The target is a ChrR-like cupin domain-containing protein.

Target sequence: MPKIFPGLGALDLAAVTFEPFRHGVEIARLSGEGDKGETALLRYAPGASVPMHEHTGLETILVLSGSQSDDDGTYRAGDLVLNHPGSRHRVWSEEGCTVLISWAAPVRILGEG

Starting minibinder sequence: SDAEDFMSLIRAFLRAHLTVVKMLATSGEEKAYYRREAEKVIRFLQRLGRKNPKLAPYTRAIIEFLRANM

Predicted structure:
């Protein structure tokens, strides 16, 4: 049966079930298989960050609410961010954010070695 | 409904992502095939944004993403 996300008009996500993904970041997986692409919602708590990481496949992010920052800028609702394979950055969200994300492969966290 | 339209946005977003992956990885006539697929996704997104104006900012962003890679 198809999965339905009621209440997402004006992007009200209160009915969406998120689960822990990384420290301060939750995920609601929507579709996809890892090697053929995966689509999910990610929700960053205010002040959450993801340490320096490398994108191993094409990653496309559409910001739905709040804002997300990296060293190149801050991206807000309606912004689309494209991260090419081989690129690296760290990401944070001062106010918190929810994004729609698709990626071909999970990122590789670089740090803490 | 808004829920159905959001599901349509999600599917189009994934389809756009996968199509761009293919366009970037191919050349010649194969790339031209995926460029035509991107045009189909663009037309769908244009209709979705007109049908549900709450989604227009998001459909526009995905359309711009597709066009930038064609």
């Amino acid at each position: 049966m198809p999965k339905i996300f009621p209440g997402l008009g004006a992007l009200d996500l209160a009915a969406v079930t998120f689960e822990p993904f990384r420290h301060g970041v939750e995920i609601a997986r929507l579709s996809g298989e890892g090697d053929k692409g995966e689509t999910a919602l990610l929700r960053y708590a205010p002040g959450a960050s993801v340490p320096m990481h490398e994108h191993t496949g094409l990653e496309t992010i559409l910001v739905l609410s709040g804002s997300q920052s990296d060293d190149d800028g801050t991206y807000r609702a309606g912004d689309l961010v494209l991260n090419h394979p081989g690129s690296r950055h760290r990401v944070w969200s001062e106010e918190g954010c929810t994004v729609l994300i698709s990626w071909a492969a999970p990122v590789r966290i670089l740090g803490e070695g | 409904s808004d829920a159905e339209d959001f599901m349509s946005l999600i599917r189009a977003f994934l389809r756009a992502h996968l199509t761009v992956v293919k366009m970037l990885a191919t050349s010649g006539e194969e790339k031209a095939y995926y460029r035509r697929e991107a045009e189909k996704v663009i037309r769908f997104l244009q209709r979705l944004g007109r049908k549900n104006p709450k989604l227009a900012p998001y459909t526009r962003a995905i359309i711009e993403f597709l066009r930038a890679n064609m």

All structures and outcomes here were predicted by a model, and none was measured.

## Step 1: I62F

Substituting I62F in helix 3 of the binder made predicted binding weaker. I62 had rested against target L62, and with phenylalanine there the binder could not be placed with confidence. Both side chains are hydrophobic, so the ring's size or shape was probably the trouble. The starting design remained the running best.

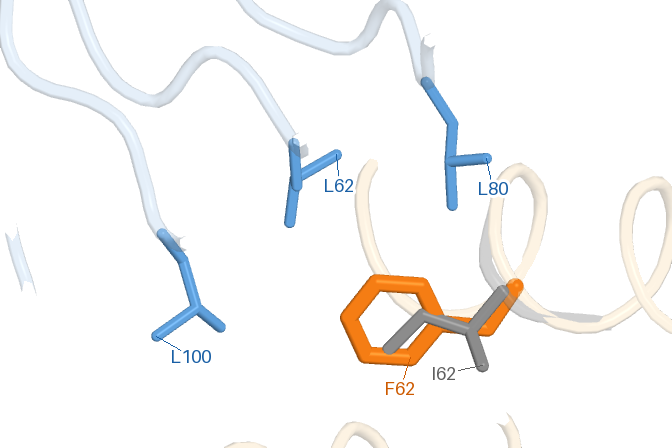
I62F, with the old side chain in gray, the new one in orange, and target L62, L80 and L100 in blue. Here and below, any dashes link polar atoms that lie close in one sampled model; a bond that most other predictions lack is treated as absent in the text.

## Step 2: Y58P

Y58P, also in helix 3, ranked worse than the running best. The tyrosine had lain against target L11, L62, L64 and G78 and hydrogen-bonded to the L64 backbone. The variant gave no reliable complex, plausibly because proline cannot reach across that patch and may also distort the helix.

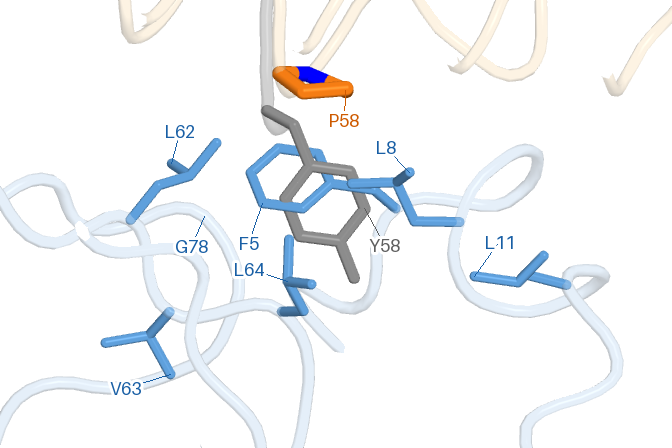
Y58P with nearby target residues, including L11, L62, L64 and G78.

## Step 3: K54R

With K54R in helix 3, predicted binding was essentially unchanged, and the substitution was not kept. Lysine only grazed target A10, and arginine did the same. Exchanging one long, positively charged side chain for another at the rim of the interface apparently mattered little.

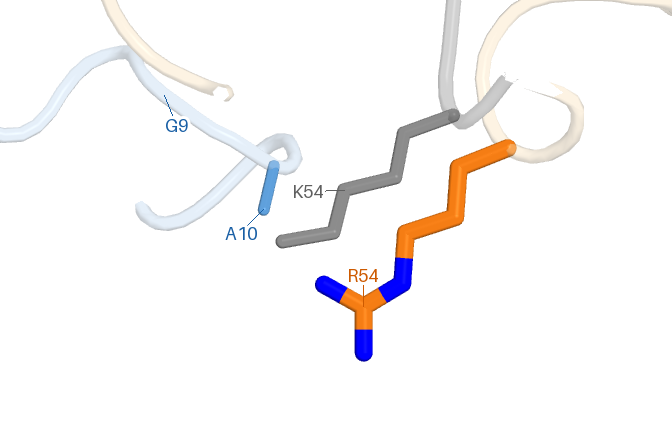
K54R beside target G9 and A10.

## Step 4: F6N

Computed binding went down sharply with F6N in helix 1. F6 had nestled against target L8 and L64, whereas the variant had no well-defined position on the target. A small polar amide is likely a poor replacement for a ring covering two leucines.

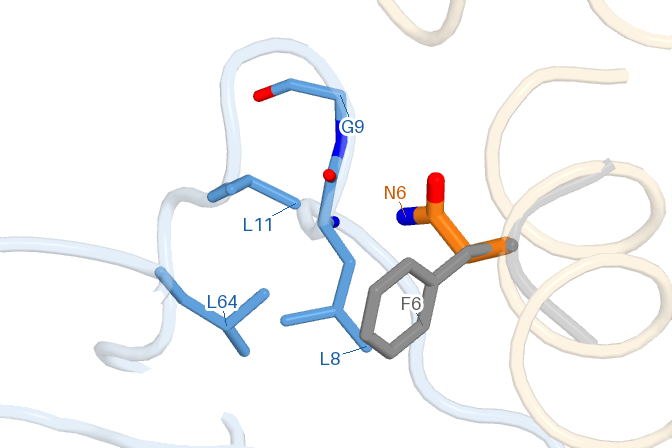
F6N laid onto the earlier design's pose, near target L8, G9, L11 and L64.

## Step 5: F65D

The helix 3 substitution F65D ranked far worse. F65 had covered target T60, L80 and L82, a largely nonpolar patch on the strands, and with aspartate the docking became uncertain. Burying a carboxylate against those leucines would be costly, which may account for the size of the loss.

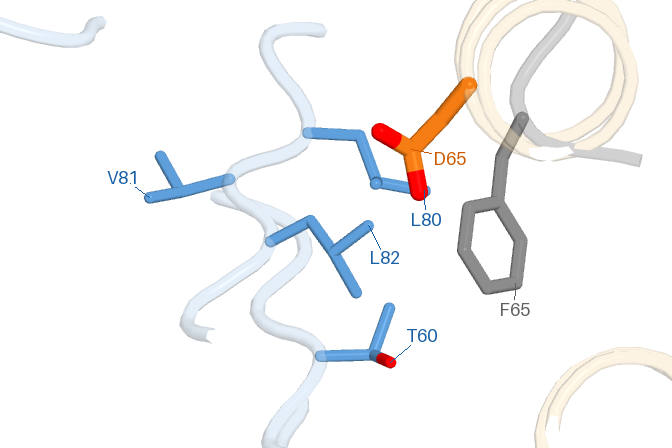
F65D laid onto the earlier design's pose, facing target T60, L80 and L82.

## Step 6: F6Y

Predicted binding was reduced by F6Y. The phenylalanine had contacted target L8 and L64, but no dependable arrangement emerged for the tyrosine variant. Since the only addition was a hydroxyl, this nonpolar site may have little tolerance for extra length or polarity. The starting design was still the running best.

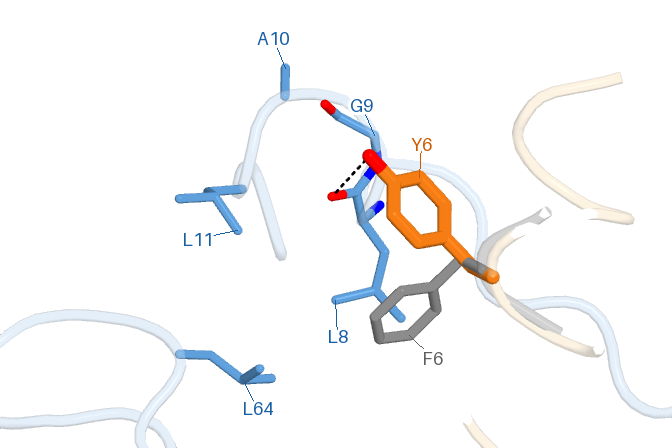
F6Y among target L8, G9, A10, L11 and L64.

## Step 7: L14M

L14M in helix 1 made predicted binding much stronger, and the variant became the running best. Leucine had only brushed target S31, T39 and S102, whereas methionine settled against T39. Elsewhere, binder F6 picked up a contact with target L13. The longer, unbranched methionine probably reached a surface that leucine could not fit closely.

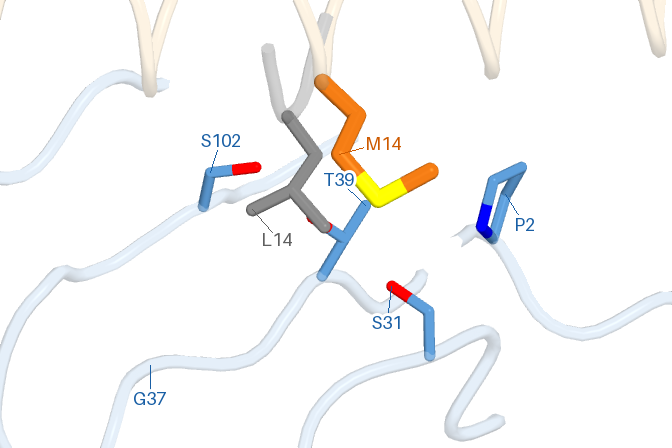
L14M with surrounding target residues, including S31, T39 and S102.

## Step 8: H17I

On the design now carrying M14, H17I in helix 1 ranked far worse. The histidine had contacted target L58, E59, T60, S102 and W103, with a hydrogen bond to T60. The isoleucine variant could not be docked convincingly. Its side chain cannot form that bond, and its branched shape may also have fitted poorly.

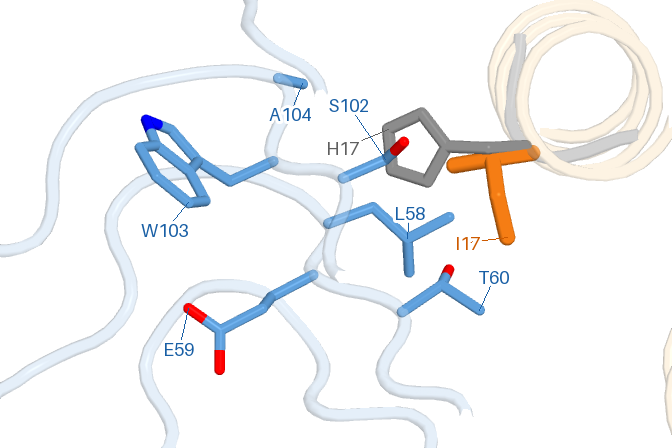
H17I laid onto the earlier design's pose, near target L58, E59, T60, S102 and W103.

## Step 9: H17N

H17N left predicted binding about where it was, so the running best retained histidine. Asparagine kept the hydrogen bond to target T60 and the contact with S102, but no longer lay against L58, E59 or W103. Binder F13 traded target L62 for T39, and binder L24 lost target L58. That so much packing could go at so little cost suggests the hydrogen bond was the main contribution of position 17.

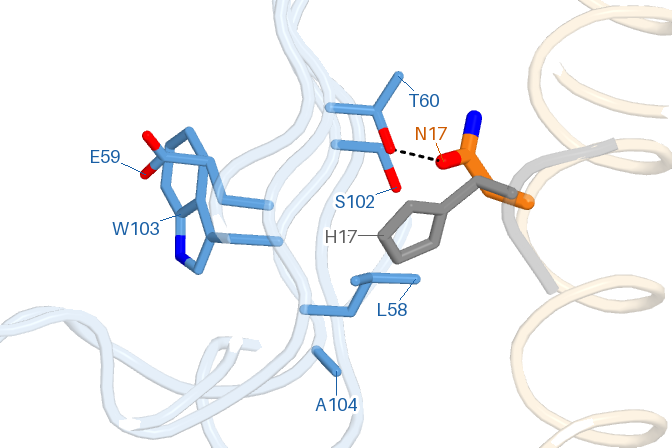
H17N beside target L58, T60, S102 and W103.

## Step 10: F13Y

Computed binding went down steeply with F13Y in helix 1. F13 had sat on target T60, L62, L100, I101 and S102. Tyrosine exchanged L62 for T39 and formed hydrogen bonds to the T60 side chain and the backbones of T60, L100 and S102, while binder F6 lost target L13. The new bonds look attractive, but they may not have repaid the cost of stripping water from the hydroxyl and disturbing the nonpolar packing.

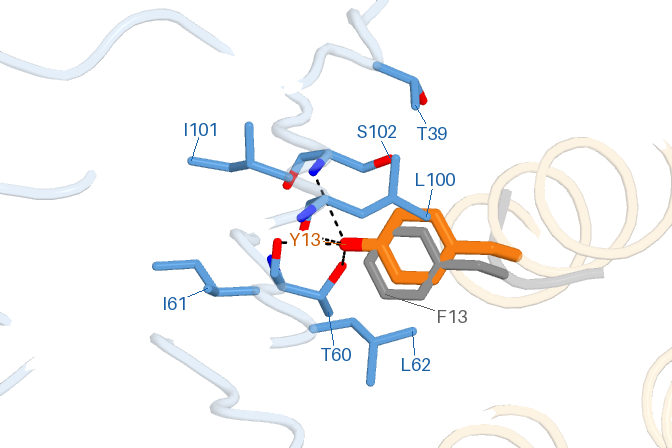
F13Y against target T39, T60, L62, L100, I101 and S102.

## Step 11: F6Y with M14

F6Y, this time made in the design carrying M14, ranked far worse than the running best. Here phenylalanine had contacted target L13 and L64, whereas tyrosine lay against target P6, G7 and L8. The hydroxyl seems to have kept the ring away from L64, consistent with the earlier losses from adding polarity at this position.

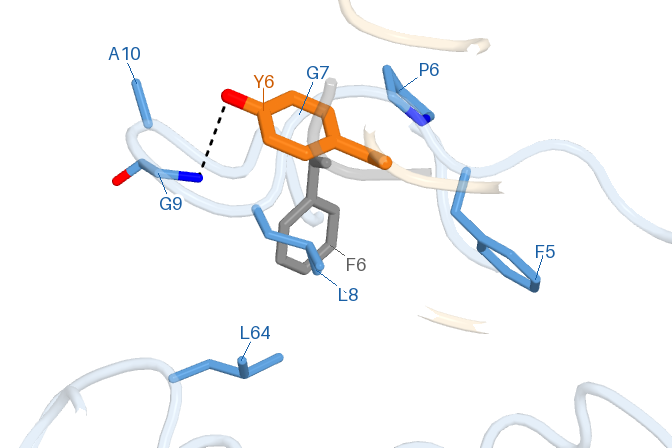
F6Y with nearby target residues, including P6, G7, L8 and L64.

## Step 12: V21Y

The helix 1 substitution V21Y ranked about the same and was not carried forward. Valine had touched target L58, and tyrosine kept that contact while extending to A104. There appeared to be room for a ring beside these loop residues, but little to gain from it.

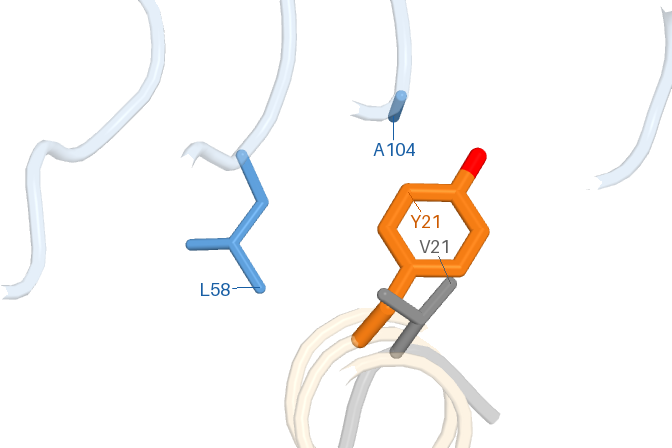
V21Y next to target L58 and A104.

## Step 13: L24M

Predicted binding improved with L24M in helix 1, which joined M14 in the running best. Leucine and methionine both leaned on target L58, so the contacts alone do not explain the gain. The more flexible side chain may simply have fitted that loop more comfortably.

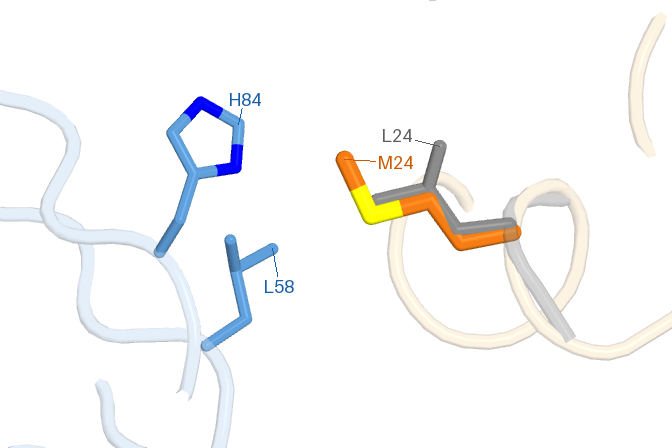
L24M near target L58 and H84, with the old binder laid onto the new pose.

## Step 14: Y58W

Against the running best with M14 and M24, Y58W made predicted binding much weaker. Tryptophan covered target L62, L64 and G78 just as tyrosine had, but its hydrogen bond went to the backbone of V63 instead of L64. The site probably depends on the precise geometry of the phenol, which a bulkier indole with a differently placed donor cannot reproduce.

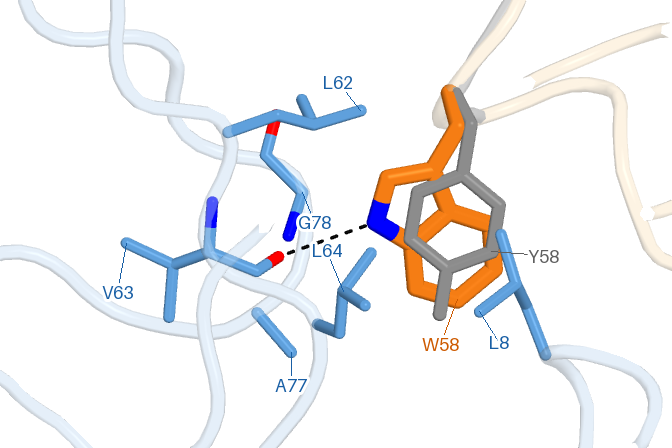
Y58W beside target L62, V63, L64 and G78, with the old binder laid onto the new pose.

## Step 15: H17R

H17R greatly reduced predicted binding. Histidine had contacted target L58, S102 and W103 and hydrogen-bonded to T60. Arginine touched T60, S102 and W103 but bonded to the L58 backbone instead, and the binder shifted on the target. It was probably too long to keep the T60 bond that histidine and asparagine shared.

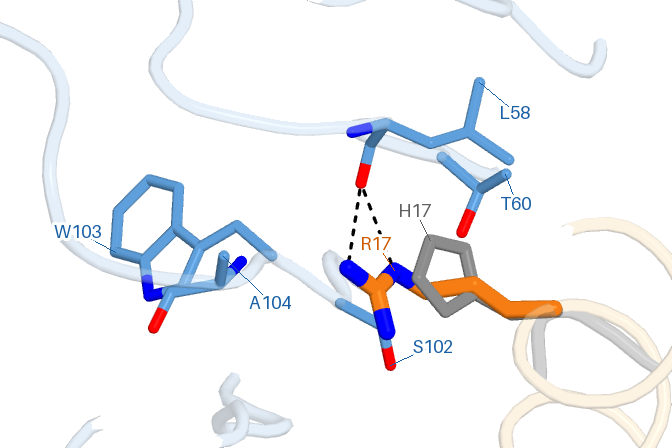
H17R among target L58, T60, S102 and W103, with the old binder laid onto the new pose.

## Step 16: Y58R

With Y58R, computed binding went down a long way. Tyrosine had provided packing against target L62, L64 and G78 and a bond to the L64 backbone, while the arginine variant yielded no trustworthy complex. Arginine can donate hydrogen bonds, but its charge and flexibility likely suit this leucine-lined patch poorly.

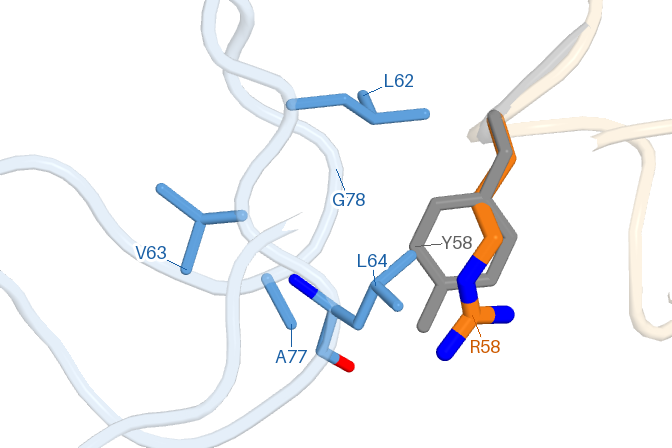
Y58R laid onto the earlier design's pose, near target L62, L64 and G78.

## Step 17: F65M

Computed binding went up with F65M in helix 3, and this variant became the running best. Methionine met target T60, L80 and L82, the same partners phenylalanine had, so the contacts offer no clear reason for the gain. Taken with the aspartate result, it suggests that the patch needs a nonpolar side chain and that a pliable one fits better than a rigid ring.

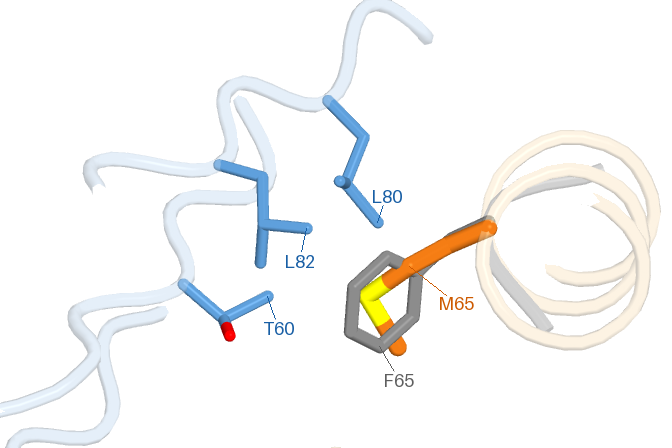
F65M facing target T60, L80 and L82, with the old binder laid onto the new pose.

## The overall best design

The best design carried L14M, L24M and F65M. It ranked far better than the start, and its interface was predicted with confidence.

Final sequence: SDAEDFMSLIRAFMRAHLTVVKMMATSGEEKAYYRREAEKVIRFLQRLGRKNPKLAPYTRAIIEMLRANM

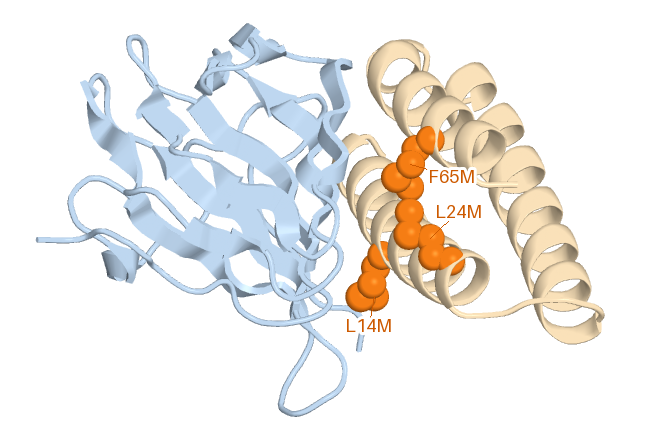
The whole final complex, with the target in pale blue, the binder in pale orange, and side chains that differ from the start as orange spheres.

## What this target wants from a binder

The predictions favored a mostly hydrophobic face, formed by helices 1 and 3, laid across the target's leucine-rich strands. On helix 1 they preferred phenylalanine at position 6, against target L8 and L64, and at position 13, against target T60, L62 and L100 through S102. Binder I10 and V20 added contacts but were never varied. On helix 3, isoleucine at position 62 suited target L62 better than phenylalanine did.

Two hydrogen bonds appeared to anchor this face. Binder position 17 called for a compact polar side chain, histidine or asparagine, bonded to target T60. Binder position 58 did best as tyrosine, which combined nonpolar packing with a bond to the target L64 backbone.

Methionine was favored at binder positions 14, 24 and 65. In the final model, M14 met target S31 and T39, M24 met target L58 and H84, and M65 met target T60, L80 and L82. The substitutions tried at binder positions 21 and 54 made little difference.

The predictions argued against polar groups at binder positions 6 and 13, even a single hydroxyl, and against the charged side chains tried at 58 and 65. They also disfavored larger rings at 58 and 62, proline at 58, and replacements at 17 that gave up the bond to target T60.